Designing a minibinder against alligator erythropoietin

The surface this binder covers on alligator erythropoietin spans several helices and a loop, mixing hydrophobic patches with charged side chains. The binder has 63 residues and faces it with its second and third helices.

Target sequence: MGVGAGLWTLLSMLLLMPGPVQAGAPRPMCDPRVLEMFIRETQDAEKAAAACGAACDLPDILMLPETKVNFNEWQQMSWPARVQEVWGGHTLLVTALCRARELVTEPGTRVTLERMHNVVRGVGQILRNHEAKPPPLAPPPGSPARSVLRLLGAQSNFLRGKVSLLLADACRGGGPT

Starting binder: MSIRDEVRRFIRRLRRLRRERDNDFDKDMLESMADALEKGLGGSAEEISRALFYAEFLLRLFR

The two are predicted to dock like this:
Amino acid sequence: MGVGAGLWTLLSMLLLMPGPVQAGAPRPMCDPRVLEMFIRETQDAEKAAAACGAACDLPDILMLPETKVNFNEWQQMSWPARVQEVWGGHTLLVTALCRARELVTEPGTRVTLERMHNVVRGVGQILRNHEAKPPPLAPPPGSPARSVLRLLGAQSNFLRGKVSLLLADACRGGGPT
Amino acid sequence: MSIRDEVRRFIRRLRRLRRERDNDFDKDMLESMADALEKGLGGSAEEISRALFYAEFLLRLFR
């Protein structure tokens, strides 16, 4: 449960509260360091892919999420809409990473794509830990691309933009407000 | 320092960072954030506090 002063109070509340308040582990403290690490790993992978040459040109199309964010437009979106936007992009990235791993044969690039898939899975866990649960809706259509470089650039921009903004939202007000 | 002075300070910092970047995504994001902070100068204390929180959070991630 919670950490710091008042541990006994939090334990007492859990024992006395009925229903969903007792739904498992304490809510994580707002700490951007894990997302910072994922961003840094993605940027390193993007840099490495710039040297990839023909091995990063793909014989088939990937569908990538829209990454551009306007801060004023974001602030006007509801929490459910922000969550849907992030999970839509997350789903597109997972799908694209899986497909790219099927298409790439160069071993170093395959290892990099596996690491990036783990990064995006880790982002999903961050979202769930902040009560940003995936909606039941299908993701929006993505934009086509044929490059690992484009994929990793989109992943980098997605993490630094929409994911960061959603995490900031969760951290400021504790989620859906 | 007053909260509005702090907002003006962050706007100047964002515009400086924008000039130093070559990446279009970074430039667009920094410009959009500076515009939102500037709009916030005319807003409520809550709007200002929210804008400052976002600016501090995001600048940490734009290393």

All structures and outcomes here are computed, with each effect judged by comparing modelled interfaces rather than by measurement. Mutations are always in the binder, and each design is compared with the working design, the best so far.

Does the M29V, S32L, F53D design gain or lose affinity? M29 rests against target V69 and L165, S32 hydrogen-bonds to the target's F71 backbone, and F53 covers target A168, C171 and R172. It loses a great deal of predicted affinity. No reliable pose emerges, though burying aspartate against a largely nonpolar patch may contribute.

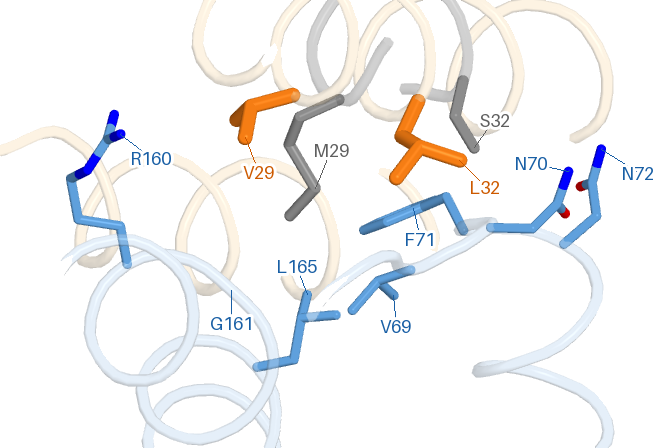
S32L and M29V, overlaid on the earlier pose near target V69, F71 and L165, with old side chains gray, new ones orange and target residues blue. Here and below, any dashes link polar atoms that lie close in one sampled model; only those that persist from model to model count as bonds in the text.

What do F25Y and R60F do to binding? F25 contacts target T67, N157 and R160, while R60 touches target P32 and forms a salt bridge with target E36. They have essentially no predicted effect. Y25 hydrogen-bonds to the target backbone at T67 and N157, perhaps offsetting the lost bridge, and F60 lies against target P32 and R33.

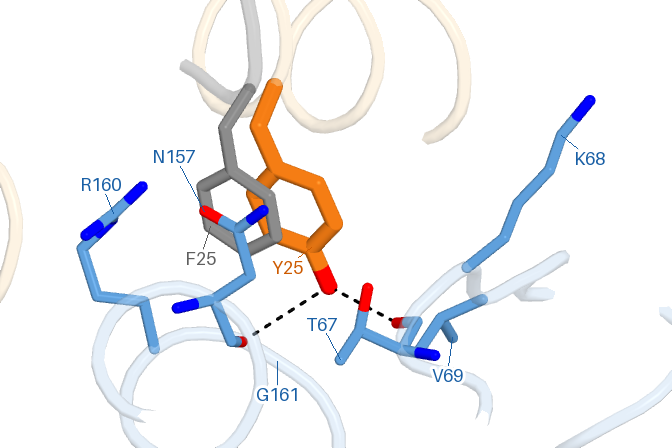
F25Y beside target T67, N157 and R160.

Is the effect of E46Y, Y54F and F57Y positive, negative or null? E46 pairs with target R172, Y54 contacts target F71 and A168 and hydrogen-bonds to D169, and F57 covers target L167, A168 and C171. The predicted effect is negative. Y46 only grazes R172, F54 lacks the hydroxyl that bonded to D169, and Y57 keeps just A168. Losing two polar links probably matters.

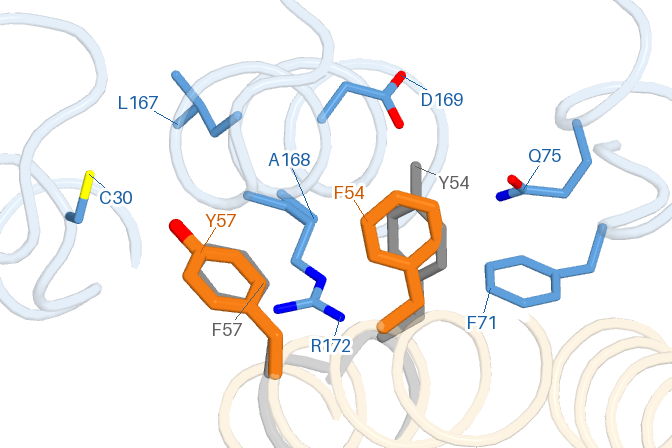
Y54F and F57Y near target L167, A168 and D169.

With D26W, Y54K and L58E, does the binder become less sticky? D26 forms a salt bridge with target R160, Y54 bonds to target D169, and L58 sits against target S164 and L165. Yes, it is predicted to be far less sticky. The model cannot place it reliably, plausibly because two charges replace side chains on hydrophobic surface.

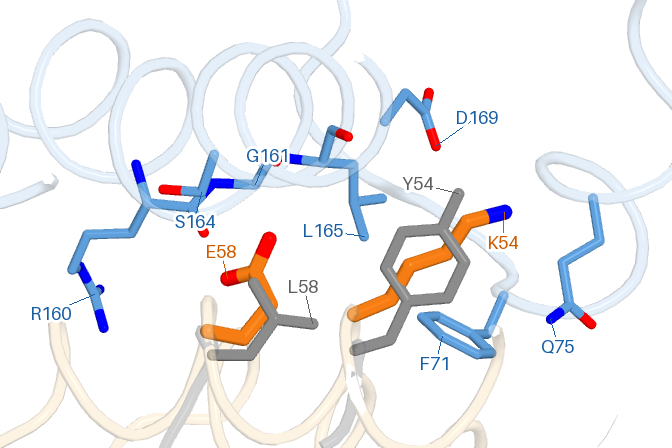
Y54K and L58E, overlaid on the earlier pose near target F71, L165 and D169.

Is the F25L, D28Y, S32W design worse at binding? F25 lies against target T67, N157 and R160, D28 brushes target K68, and S32 bonds to the target's F71 backbone. No, the predictions are comparable. The pose shifts and L25 retains N157 and R160. W32 meets F71 as binder A36 and Y54 leave it, suggesting an even trade.

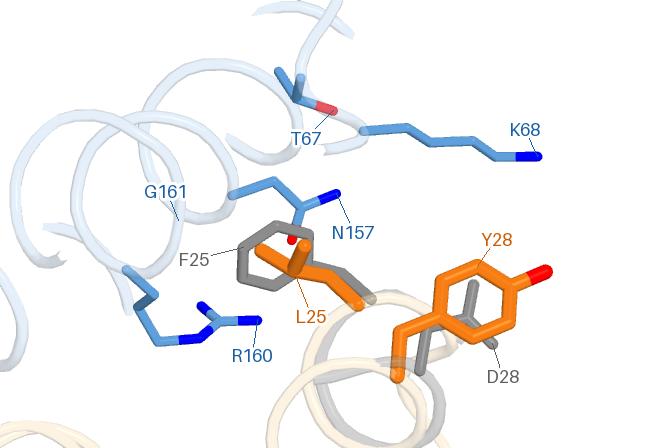
F25L and D28Y near target T67, K68 and N157.

Do M29K and F57L raise or lower affinity? M29 touches target V69 and L165, and F57 the target patch around A168. They lower predicted affinity sharply. There is no dependable pose to inspect, but lysine might be unwelcome near the target's positive K68 and R160.

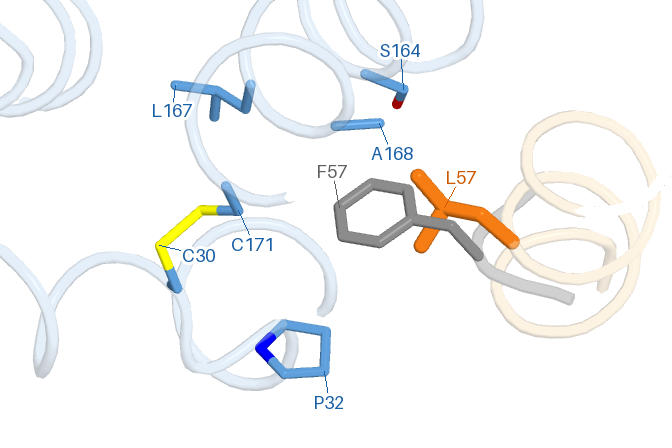
F57L beside target L167, A168 and C171.

What about M29Q with F57E? These replace the same methionine on target V69 and L165 and the same ring on target L167, A168 and C171. They improve predicted binding, and this becomes the working design. Q29 touches K68 and hydrogen-bonds to the V69 backbone, while E57 keeps only A168. A neutral amide probably suits the loop's exposed backbone, although neither mutation is tested alone.

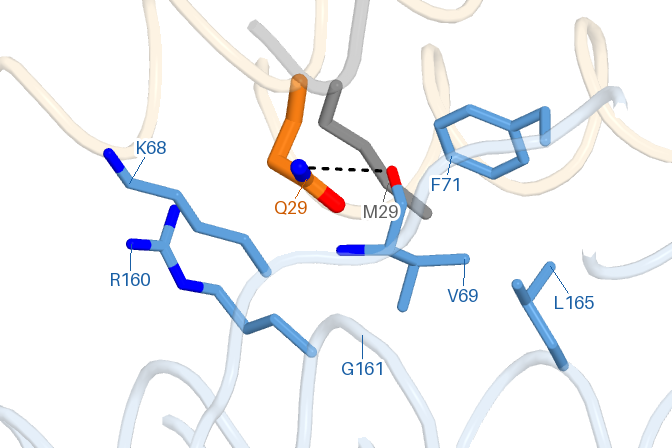
M29Q beside target K68, V69 and F71.

Which way do F25W, E57V and L58M move affinity? F25 now contacts target T67, K68, N157 and R160, E57 touches target A168, and L58 target F71. The predicted effect is positive, and all three carry forward. W25 hydrogen-bonds to T67 and reaches target G161, V57 stays on A168, and M58 adds R160, G161 and L165. The larger ring and flexible methionine seem to fill this surface better.

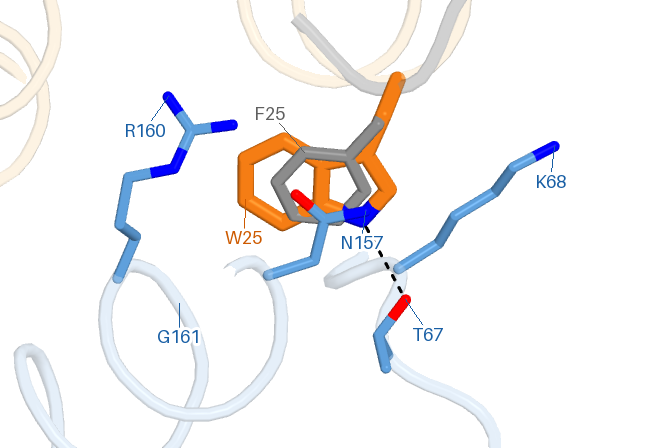
F25W among target T67, N157, R160 and G161.

Do R50E, Y54K and R60W make the binder less sticky? R50 skims target Q75 and R172, and R60 pairs with target E36. Y54 contacts target F71, W74, Q75 and L165 and hydrogen-bonds to R82 and D169. Yes, the model expects weaker binding. E50 makes little contact, and W60 touches E36 without a salt bridge. K54 pairs with D169 but approaches positive R82 and gives up the ring's packing, probably a poor exchange.

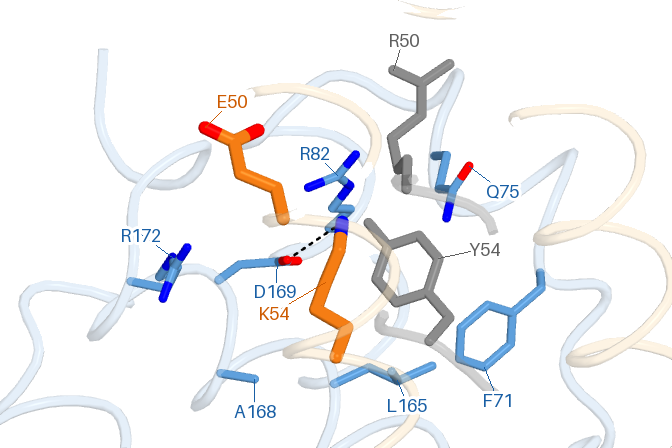
Y54K and R50E near target R82, D169 and R172.

Does the W25Q, Q29E, R50W design bind worse? W25 bonds to target T67, Q29 to the target's V69 backbone, and R50 has only slight contact. Yes, far worse in the prediction. No trustworthy pose forms. Glutamine cannot match tryptophan's broad face, and glutamate lacks glutamine's hydrogen-bond donor, so the hold on the loop may fail.

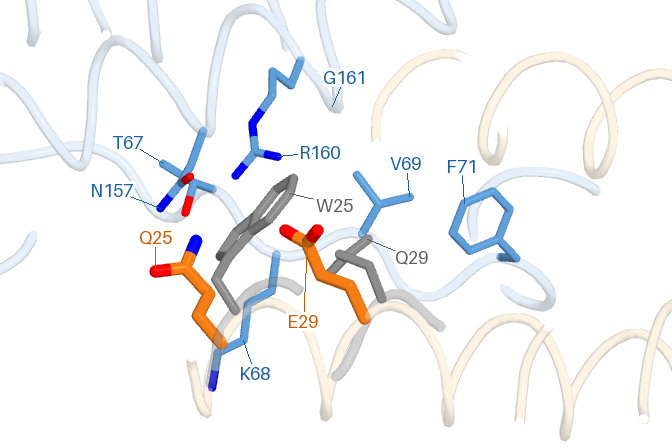
W25Q and Q29E, overlaid on the earlier pose near target T67, K68 and V69.

Is affinity gained or lost with Q29R, E47K and L61F? Q29 holds target K68 and V69, E47 grazes target Q75, and L61 contacts target I39 and R160. Predicted affinity is lost. K47 remains peripheral and F61 adds target E36, but R29 touches F71 instead of bonding to V69. That missing bond is a plausible cause.

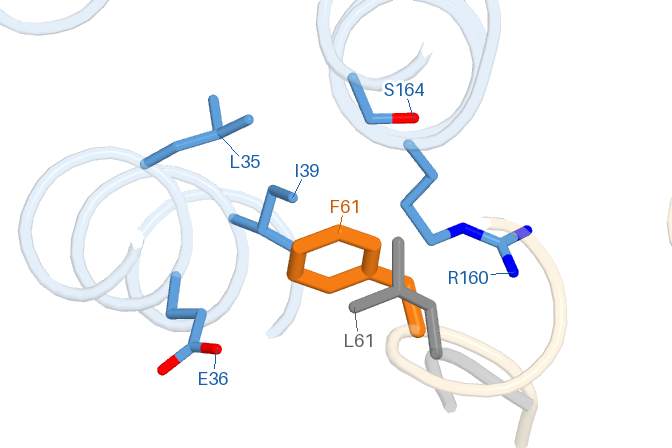
L61F near target E36, I39 and R160.

How do D35W and E47D affect binding? D35 and E47 make only glancing contact with target N72 and Q75, respectively. Predicted binding is about unchanged. W35 still just brushes N72 and D47 has no steady partner, so both probably lie too far out to matter much.

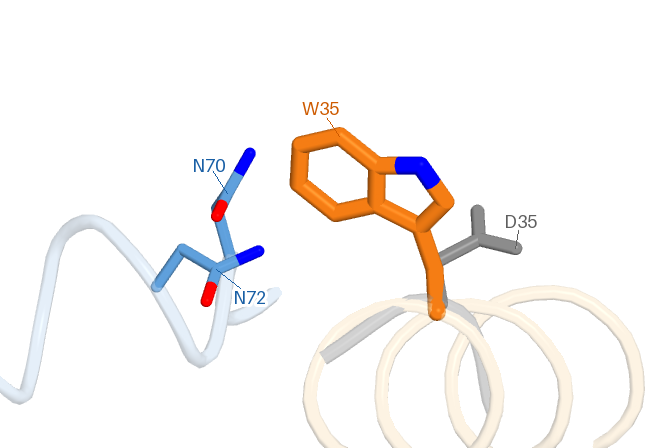
D35W near target N70 and N72.

Are D26Y and S32G positive, negative or null together? D26 pairs with target R160, and S32 touches target F71 and bonds to the V69 and F71 backbone. They are predicted to be positive, and both are kept. Y26 lies along R160 and hydrogen-bonds to it, while G32 hardly reaches F71. Binder V57 gains target S164 and L165, so removing the serine may let the helices settle closer.

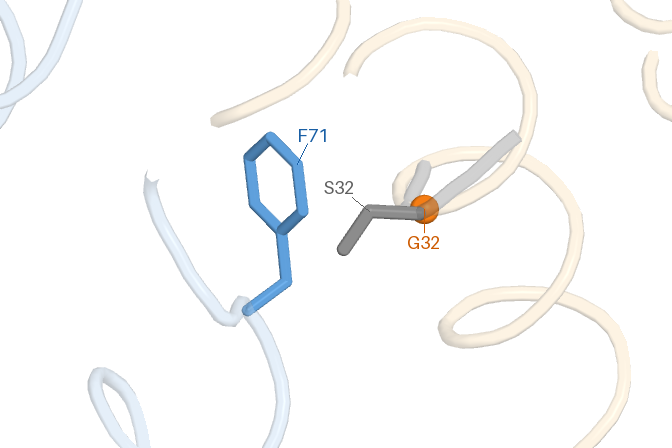
S32G beside target F71.

Is the binder less sticky with R50Q and L61V? R50 rests on target Q75, while L61 contacts target I39 and R160 and bonds to R160 through its backbone. Yes, predicted binding falls steeply. Q50 adds a hydrogen bond to target R172, and V61 keeps both neighbours but loses the backbone bond. These modest changes do not explain so large a drop.

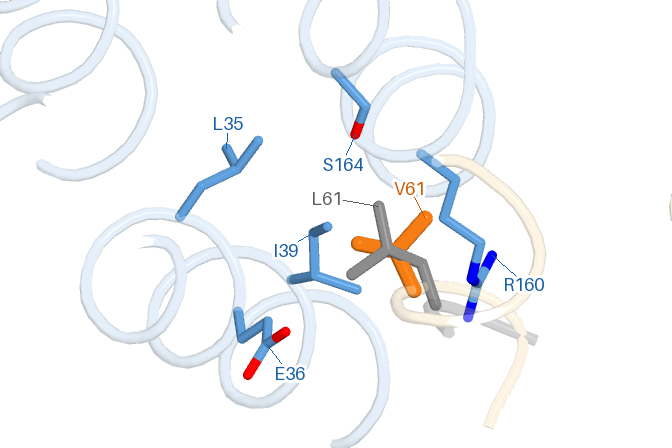
L61V near target I39 and R160.

Is the Y26D, R50Q, F53L design a worse binder? Y26 bonds to target R160, R50 touches target Q75, and F53 contacts target L15, A168 and R172. No, it is predicted to be better and becomes the working design. In a shifted pose, D26 restores the salt bridge, Q50 hydrogen-bonds to Q75 and target D169, and L53 keeps A168 and R172. Better polar pairing may be responsible, and R50Q is evidently acceptable in this setting.

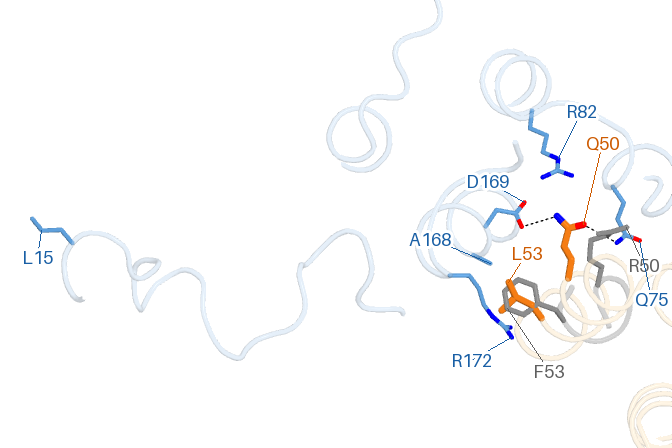
F53L and R50Q near target Q75, A168, D169 and R172.

Do M33S, A36S and L61V add or cost affinity? Binder M33 touches target F71, binder A36 skims target F71 and N72, and L61 contacts target E36, I39 and R160. Neither, as predicted affinity is conserved, and the working design stands. S33 stays on F71, S36 bonds to N72 and V61 keeps only R160, while Q50 loses its hydrogen bonds. Gains and losses seem to balance, so L61V is not always costly.

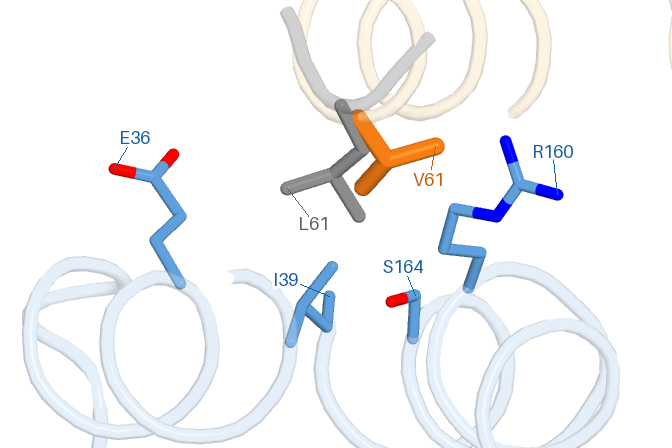
L61V near target E36, I39 and R160.

The best design overall comes from the Y26D, R50Q, F53L step. Relative to the start it carries F25W, M29Q, S32G, R50Q, F53L, F57V and L58M, with a confidently modelled interface and far better predicted binding.

Final binder: MSIRDEVRRFIRRLRRLRRERDNDWDKDQLEGMADALEKGLGGSAEEISQALLYAEVMLRLFR

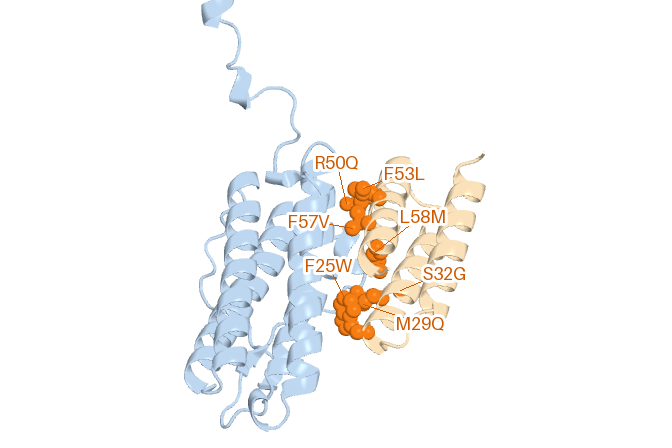
The final complex, with the target pale blue, the binder pale orange and side chains that differ from the start as orange spheres.

What does this target want? Because the mutations come in groups, single-position preferences are inferences. On the binder's second helix, the predictions favor a large hydrophobic side chain at 25, particularly tryptophan against target T67 and N157, and glutamine at 29 for the target's V69 backbone. Aspartate at 26 pairs with target R160, though tyrosine also serves, and position 32 needs no side chain.

On the third helix, they favor tyrosine at 54 to cover target W74 and L165 and bond to D169, with glutamine at 50 reaching target Q75 and D169. Hydrophobic residues suit 53 near target A168, 58 on target F71 and 61 near target I39, while 57 needs no aromatic ring. R60 pairs with target E36 but appears replaceable. The predictions argue against charges at 29, 53, 54 and 58, and against removing the hydrophobic face at 25.